# Reading a nanobody interface, mutation by mutation

The starting design is a nanobody (VHH) that sits across two stretches of a DUF1320 domain-containing protein from Flavobacteriaceae: the N-terminal segment and a loop midway along the chain.

Target: MAINFQFITKDDLETRVFEQFIDESEQEDIEATEAIEKQAIALVKSKLRKRFDVGIIFSDAPYEGRDLIIWAITGIVTYRLVRRNAARKVPSDFVKEYDEVKEWLNAVRDGKENPELPLPEEVEQKLVNWGNSTNQDLYNY

Starting binder: EVQLVESGGGLVQAGGSLRLSCVASGITIGDSRMAWYRQPPGNERDWVATIRSDFTVYADSVKGRFTVSRDNAKNTLYLQMNSLEPEDTATYYCWDANNQIWGQGTLVTVSS

A model of the two together, with the target as the first chain:
């Protein structure tokens, strides 16, 4: 039974974790994975929605920064999947990746990182139409 | 084993309407993430729309004219295309995200 991902694909996860974490014979793990992705998407949306069009971001549309969003979601999902195993500690590489994702998301929210992500149409149109000072404001979002 | 089969394409005059179907077999589509793409002659495959459990999102070029829906009793995804323009001429494909499977496509030709 395939996992019903809302944004990433099975292939996106397989670049980071062994397939054994996505065992189709264990229905409880499938449901947990789906819930963890939904939570990761909600978290990333909360960091991005002020500056960007989160509806298009989490679509299947191609856009330049899409791999960064996949990186962010898979970093959160893999960390939380591995952490879910109470019998062992989370390996440091998963913790580091998760920390890097969090730092990047905060930097994007704060305007210190400016990835090429879909902009809200009304925000982009308004800022472009009002001249030089609006260009500086667009940059600082 | 898992298959998606599109149908409903054909020749239509500008301003007309068509409804495409994508019948799934070997899986239950339910509320899974599925999408429509199109490939104009001689061009790259373009994203058209995505349907998920909680919403549907459309490319700007089709917003307001195209509608995606599904009928779970028939295990079928639909694309209702209204106010067709010659630029909508393409082979239309449905895509299932969970299995990463494409249909064979159905050709839509919009004549001026």
């Amino acid at each position: 039974m395939a996992i019903n991902f809302q944004f990433i694909t099975k292939d996106d996860l397989e670049t980071r974790v062994f397939e054994q974490f996505i065992d189709e014979s264990e229905q409880e793990d499938i449901e947990a994975t789906e819930a963890i992705e939904k939570q990761a998407i909600a978290l990333v949306k909360s960091k991005l929605r002020k500056r960007f069009d989160v509806g298009i971001i989490f679509s299947d549309a191609p856009y330049e920064g899409r791999d960064l969003i996949i990186w962010a979601i898979t970093g959160i999902v893999t960390y939380r999947l591995v952490r879910r195993n109470a019998a062992r500690k989370v390996p440091s590489d998963f913790v580091k990746e998760y920390d890097e994702v969090k730092e990047w998301l905060n930097a994007v929210r704060d305007g210190k990182e400016n990835p090429e992500l879909p902009l809200p149409e009304e925000v982009e149109q308004k800022l472009v139409n009002w001249g030089n000072s609006t260009n500086q404001d667009l940059y600082n979002y | 084993e898992v298959q998606l089969v599109e149908s409903g394409g054909g020749l239509v005059q500008a301003g007309g309407s068509l409804r495409l179907s994508c019948v799934a077999s070997g899986i239950t589509i339910g509320d899974s993430r599925m999408a429509w793409y199109r490939q104009p002659p001689g061009n790259e495959r373009d994203w058209v729309a995505t349907i998920r459990s909680d919403f549907t999102v459309y490319a700007d070029s089709v917003k307001g004219r195209f509608t995606v829906s599904r009928d779970n009793a028939k295990n079928t995804l639909y694309l209702q295309m209204n106010s067709l323009e010659p630029e909508d001429t393409a082979t239309y494909y449905c895509w299932d995200a969970n299995n990463q499977i494409w249909g064979q496509g159905t050709l839509v030709t919009v004549s001026s």

Residues are numbered sequentially along each chain, not by antibody convention. Binder Arg33, in CDR1, links the two stretches, hydrogen-bonding to target Asn4 and the backbone of Phe5, Phe7 and Ile8 while forming a salt bridge with target Asp60. Binder Tyr37, Trp47, Thr50 and Trp95 also surround that aspartate, and binder Arg52, Asn98 and Gln100 meet the N-terminal segment.

All structures and outcomes here are computed predictions, and no binding was measured. Each step mutates the parent, meaning the best design up to that point, and is judged against it. Only advantageous steps are carried forward.

## 1. N98Y

Binder Asn98, in CDR3, rests against target Asn4 and hydrogen-bonds to it. Tyrosine is predicted to be strongly damaging, leaving the binder without a reliable placement. The ring may be hard to accommodate in this parent's arrangement.

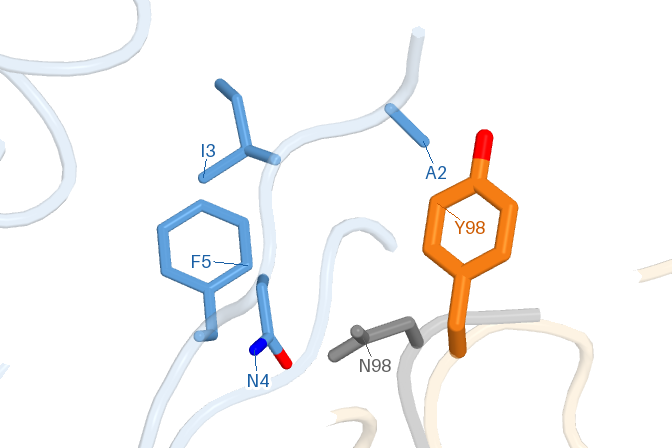
N98Y beside target Ala2 to Phe5, with the old side chain gray, the new one orange and target residues blue. In every panel, a dashed line is a polar contact in that particular model; only those that persist from model to model count as bonds in the text.

## 2. R33T

Besides its hydrogen bonds and salt bridge, binder Arg33 lies against target Gln6 and Phe7. The prediction for threonine is severely damaging, and no dependable complex forms. A short, neutral side chain probably cannot link the two stretches.

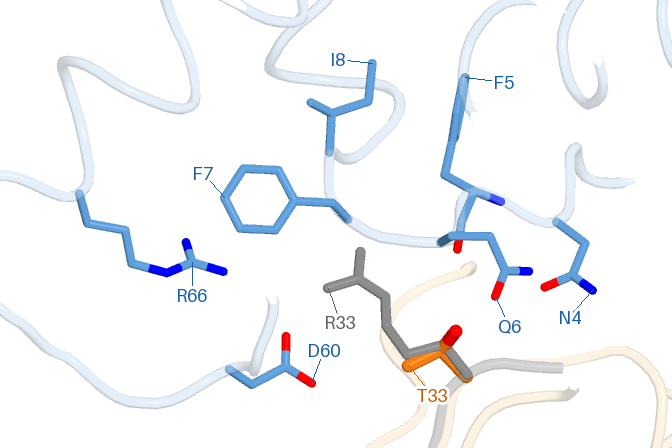
R33T laid onto the parent's pose, with target Asn4 to Ile8, Asp60 and Arg66.

## 3. S32Y+R52F+Q100S

Binder Ser32 grazes target Asn4, binder Arg52 bonds to the backbone of target Gln6, and binder Gln100 contacts target Thr9 and Asp11. The trio is predicted to be tolerated, with no clear gain.

Tyr32 bonds to the backbone of target Ala2 and Ser100 keeps a hydrogen bond to target Asp11, but Phe52 loses the Gln6 bond. Gains and losses may cancel.

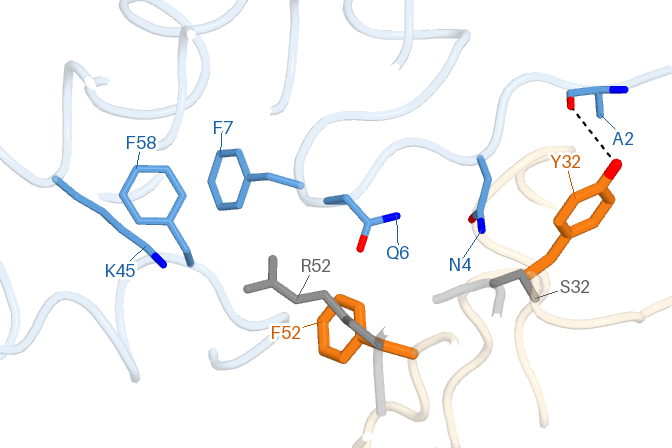
R52F and S32Y among target Ala2, Asn4, Gln6 and Phe58.

## 4. D54Y

Binder Asp54, in CDR2, has no lasting contact with the target. Tyrosine is predicted to be tolerated. It finds no steady partner either, which probably explains the neutral result.

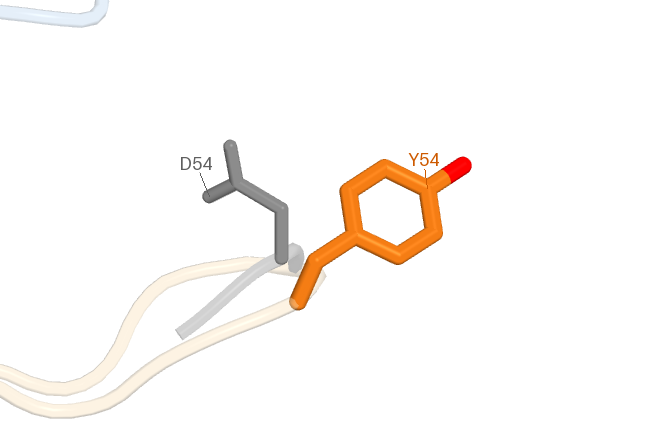
D54Y with the old binder laid onto the new pose and no target residue near enough to draw.

## 5. Q100G

Binder Gln100, in CDR3, leans on target Thr9 and hydrogen-bonds to Asp11. Glycine is predicted to be strongly damaging, and the binder's position becomes uncertain. Serine kept the Asp11 bond in step 3, so losing the polar side chain may be the cost, though glycine could also loosen the loop.

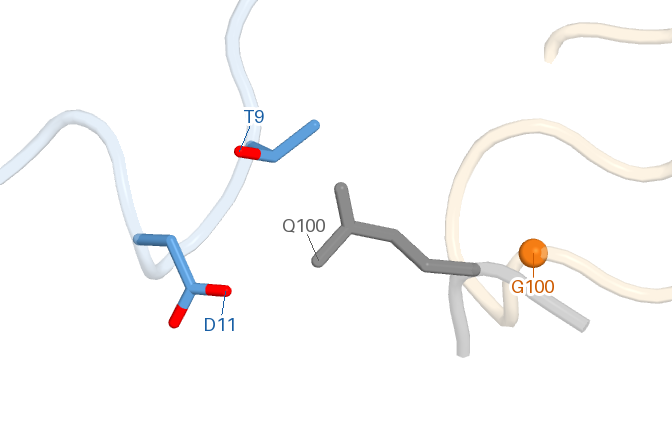
Q100G beside target Thr9 and Asp11.

## 6. D31E

Binder Asp31, in CDR1, only brushes target Asn4. Lengthening it to glutamate is predicted to be damaging. Glu31 gains a backbone hydrogen bond to Asn4, but binder Gln100 loses its bond to target Asp11, and the binder's own Asp60 nears target Glu124. The lost bond and like-charge approach may outweigh the gain.

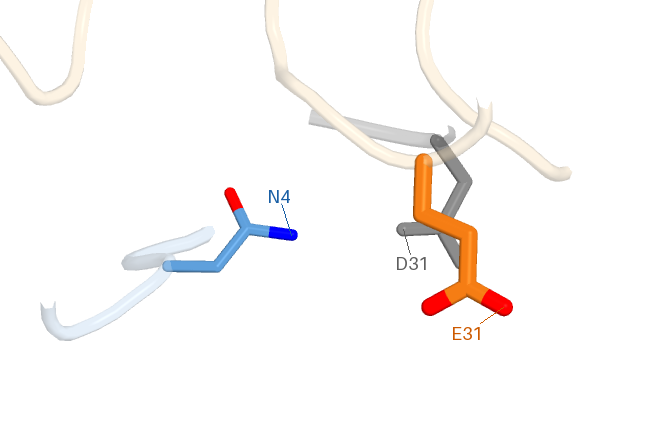
D31E beside target Asn4.

## 7. R33G+A35V+N98D

Binder Arg33 links the two target stretches, binder Ala35 grazes target Asp60, and binder Asn98 bonds to target Asn4. Changing all three is predicted to be tolerated.

The binder now sits differently. Gly33 has no steady partner, Val35 brushes target Asp110, and Asp98 lightly meets target Lys50, Arg51 and Val123. These faint contacts do not explain the result, nor show that the original pose can spare Arg33.

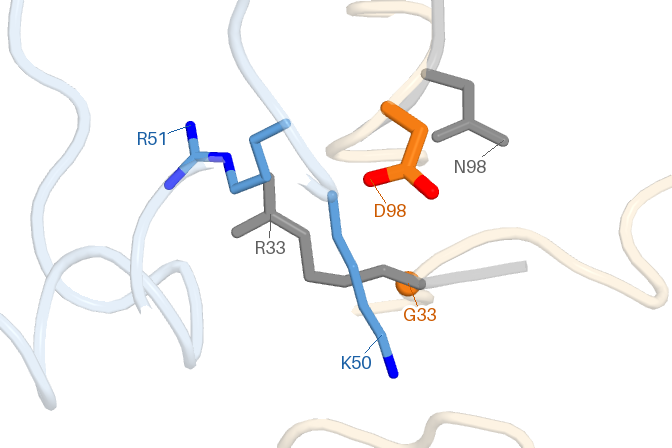
R33G and N98D near target Lys50 and Arg51, with the old binder laid onto the new pose.

## 8. R52K

Binder Arg52, in CDR2, bonds to the backbone of target Gln6 but sits near the like-charged target Lys45. Lysine is predicted to be advantageous, and R52K joins the parent.

Lys52 keeps the Gln6 bond, adds one to the backbone of target Phe58 and no longer approaches Lys45. Its compact charged tip probably fits better between the backbone carbonyls.

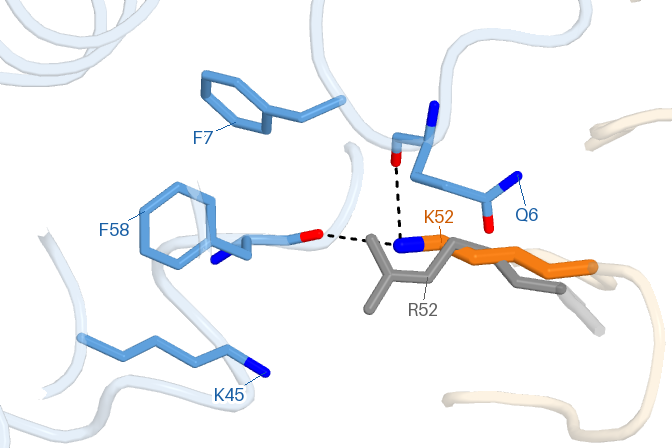
R52K with target Gln6, Phe7, Lys45 and Phe58.

## 9. K52I+W95R+Q100Y

Binder Lys52 bonds to target Gln6 and Phe58. In this parent, binder Trp95 rests on target Thr9, and binder Gln100 bonds to target Thr9 and Asp11. The combination is predicted to be severely damaging, with no trustworthy placement. Polar and aromatic contacts change together, so no single mutation can be blamed.

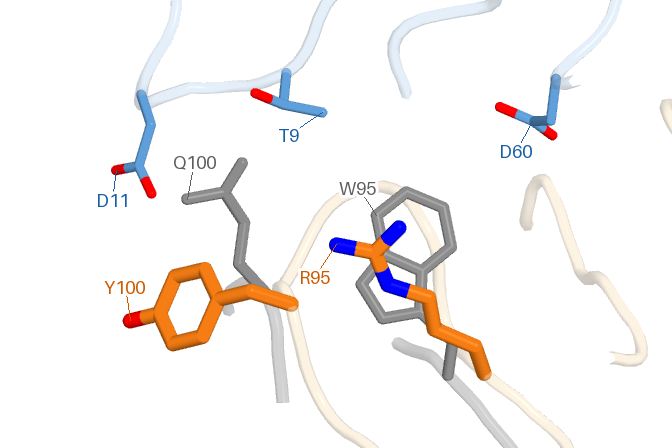
Q100Y and W95R with target Thr9, Asp11 and Asp60.

## 10. R33Q

Binder Arg33 still joins the target's N-terminal backbone to its Asp60. Glutamine is predicted to be strongly damaging, and the complex is uncertain. It can donate hydrogen bonds, so this pose probably also needs arginine's reach or charge.

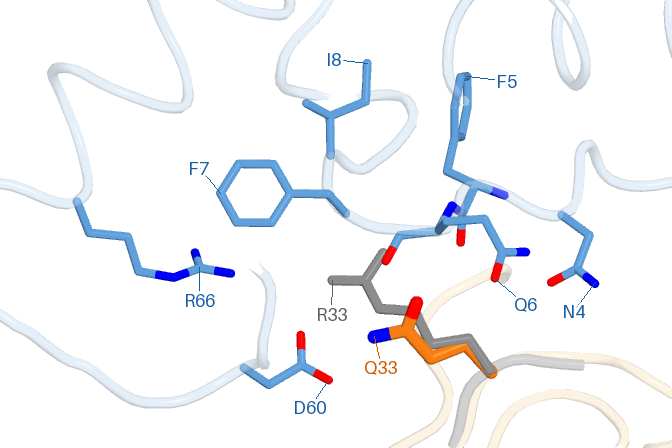
R33Q laid onto the parent's pose, with target Asn4 to Ile8, Asp60 and Arg66.

## 11. S32L+R33W+T50L

Binder Ser32 skims target Asn4, while binder Arg33 and Thr50 both make polar contacts with target Asp60. The predicted effect is severely damaging, without a dependable pose. Replacing a carboxylate's partners with hydrophobic groups is a plausible cause, though the mutations are not separated.

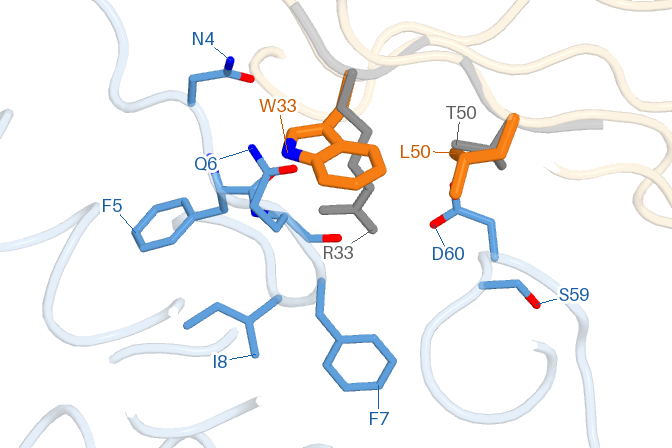
R33W and T50L laid onto the parent's pose, with target Asn4 to Ile8, Ser59 and Asp60.

## 12. K52F

Binder Lys52 hydrogen-bonds to the backbone of target Gln6 and Phe58. Phenylalanine is predicted to be strongly damaging.

The ring only skims those residues and target Ser59, and binder Arg33 loses its backbone bond to target Asn4. Bulk without hydrogen bonding may unsettle the site. Phe52 was tolerated in step 3, but with companion mutations and against an earlier parent.

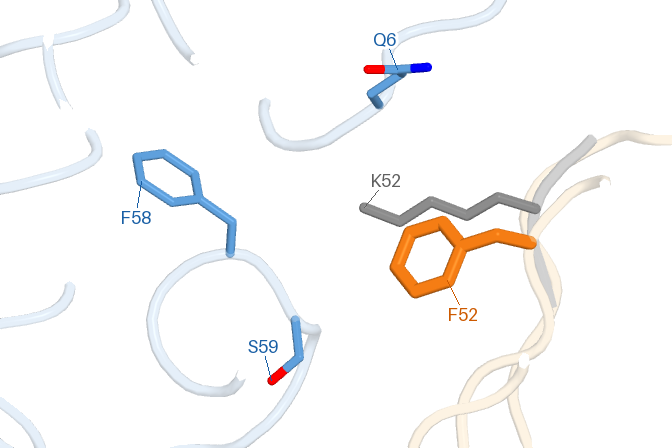
K52F with target Gln6, Phe58 and Ser59.

## 13. S32A

Binder Ser32, in CDR1, makes glancing contact with target Asn4. Alanine is predicted to be tolerated, changing little. The same light contact remains, suggesting that the hydroxyl is dispensable.

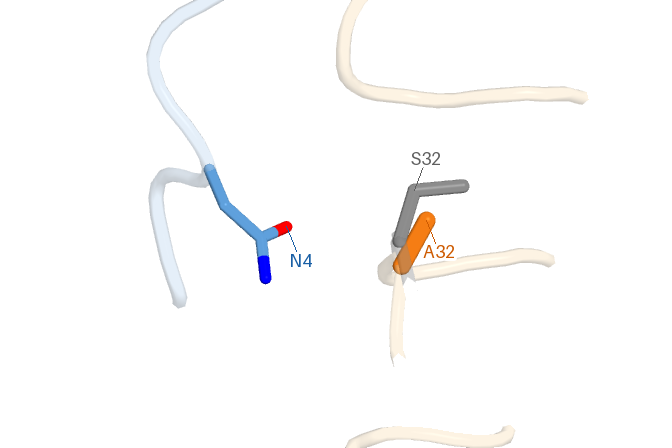
S32A beside target Asn4.

## 14. T50N

Binder Thr50, in CDR2, touches and hydrogen-bonds to target Asp60. Asparagine is predicted to be advantageous, so the parent now carries T50N+R52K.

Asn50 touches Asp60 without that bond, and the binder shifts. Binder Arg33, Trp47 and Phe55 gain packing against target Asp60, Pro62 and Gly55, respectively. Arg33 loses its backbone bond to target Asn4, and Trp47 leaves target Ser59 and Asp60. The benefit may come from this overall reseating.

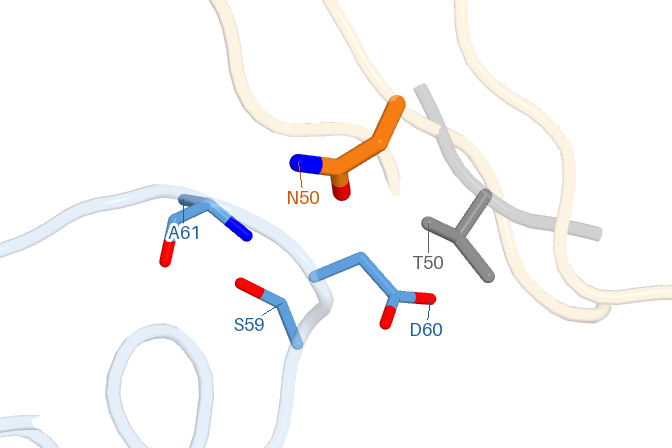
T50N with target Ser59, Asp60 and Ala61.

## 15. R33L+N50Y+Q100Y

Binder Arg33 and Asn50 both meet target Asp60, and binder Gln100 lies against target Thr9. This set is predicted to be strongly damaging, and no reliable arrangement emerges. Losing Arg33 could suffice, as steps 2 and 10 suggest, but the tyrosines may contribute.

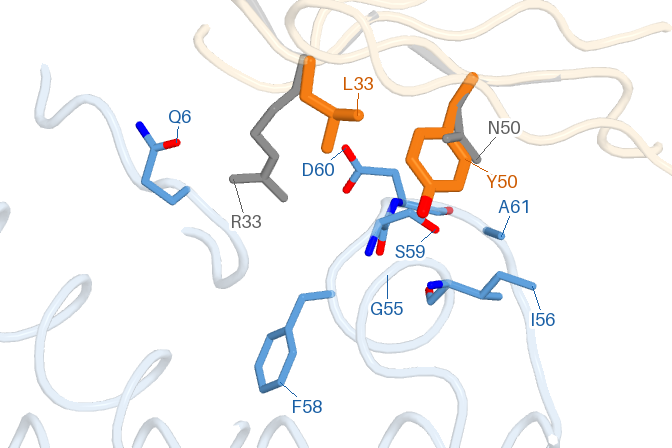
R33L and N50Y laid onto the parent's pose, with target Gln6 and Phe58 to Ala61.

## 16. N98E

Binder Asn98 now lies against target Asn4 and Phe5, bonding to the latter's backbone. The prediction for glutamate is damaging. Glu98 rests only on target Ala2, and the binder shifts. A carboxylate cannot donate a hydrogen bond as an amide does, which may explain the loss.

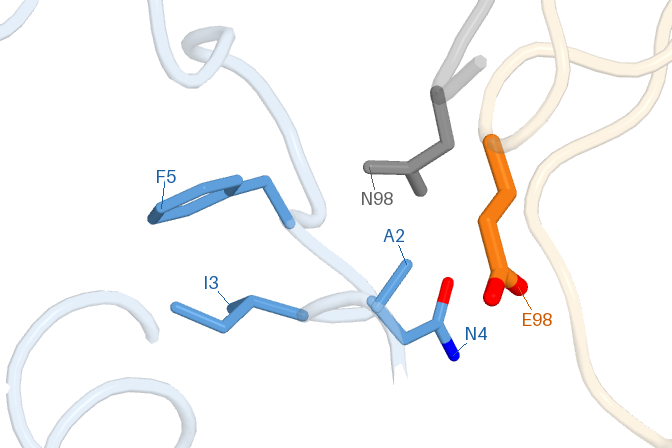
N98E beside target Ala2 to Phe5.

## 17. N50L+F55Y+Q100Y

Binder Asn50 contacts target Asp60, binder Phe55 covers target Gly55 and Ser59, and binder Gln100 meets target Thr9. Together the mutations are predicted to be severely damaging, leaving the pose unresolved. Leucine may suit the aspartate poorly, or Tyr100 may be too bulky, but neither is tested alone.

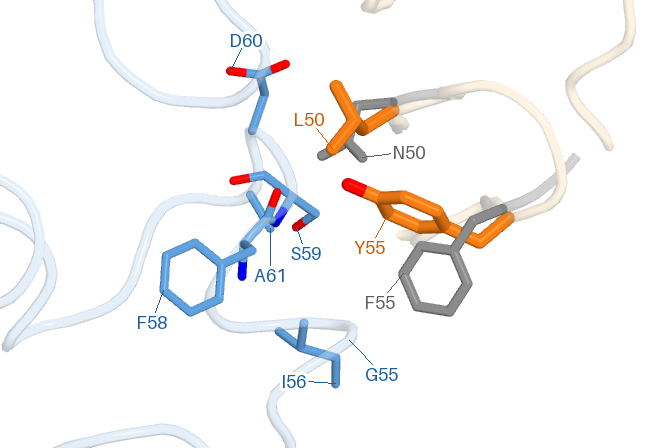
F55Y and N50L laid onto the parent's pose, with target Gly55, Ile56 and Phe58 to Ala61.

## 18. S32N+K52G+N98Y

Binder Ser32 has no steady partner here, binder Lys52 bonds to the backbone of target Gln6, and binder Asn98 meets target Asn4 and Phe5. The combination is predicted to be advantageous and becomes the parent.

Tyr98 lies along target Ala2, Ile3 and Asn4 and bonds to the Ala2 backbone. Asn32 and Gly52 merely brush target Asn4 and Gln6, respectively. As the pose shifts, binder Asp31 and Arg33 gain hydrogen bonds to Asn4. N98Y alone was strongly damaging in step 1, so its effect appears to depend on context. Shrinking residue 52 may let the binder settle to suit the ring, but no mutation earns the credit alone.

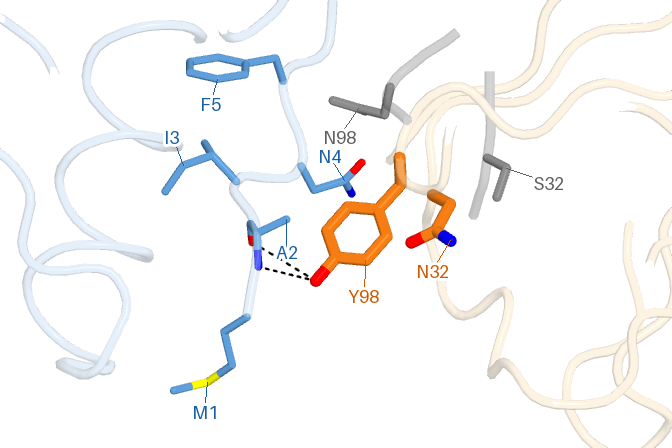
N98Y and S32N beside target Met1 to Phe5.

## The final design and what the target favors

The best design is that of step 18. It carries S32N+T50N+R52G+N98Y relative to the start, is predicted to be far better than the start, and has a confidently modelled interface.

Final binder: EVQLVESGGGLVQAGGSLRLSCVASGITIGDNRMAWYRQPPGNERDWVANIGSDFTVYADSVKGRFTVSRDNAKNTLYLQMNSLEPEDTATYYCWDAYNQIWGQGTLVTVSS

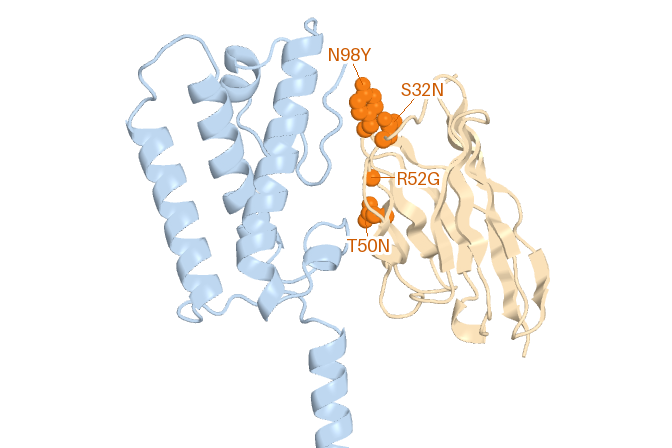
The final complex, with the target pale blue, the binder pale orange and side chains that differ from the start as orange spheres.

The predictions favor a binder that holds both the target's N-terminal segment and its Asp60 loop. In this pose, binder position 33 calls for arginine, a long, positive hydrogen-bond donor that reaches both. Binder position 50 favors a compact polar residue, with the final Asn50 bonding to target Asp60, while binder Trp47, Val57 and Trp95 supply hydrophobic packing around that loop.

Along the N-terminal segment, the predictions favor binder Asp31 bonding to target Asn4, binder Ser53 bonding to target Gln6, and tyrosine at binder position 98 when the other final mutations accompany it. Binder position 52 prefers lysine as a single change and accepts glycine in the final combination. Binder positions 32 and 54 appear more permissive.

On the binder, the predictions disfavor replacing Arg33 in this pose, glutamate at 31 or 98, glycine at 100 and phenylalanine alone at 52. Combinations with leucine or tyrosine at 50, or tyrosine at 100, also fare poorly, although those residues' separate effects are unknown.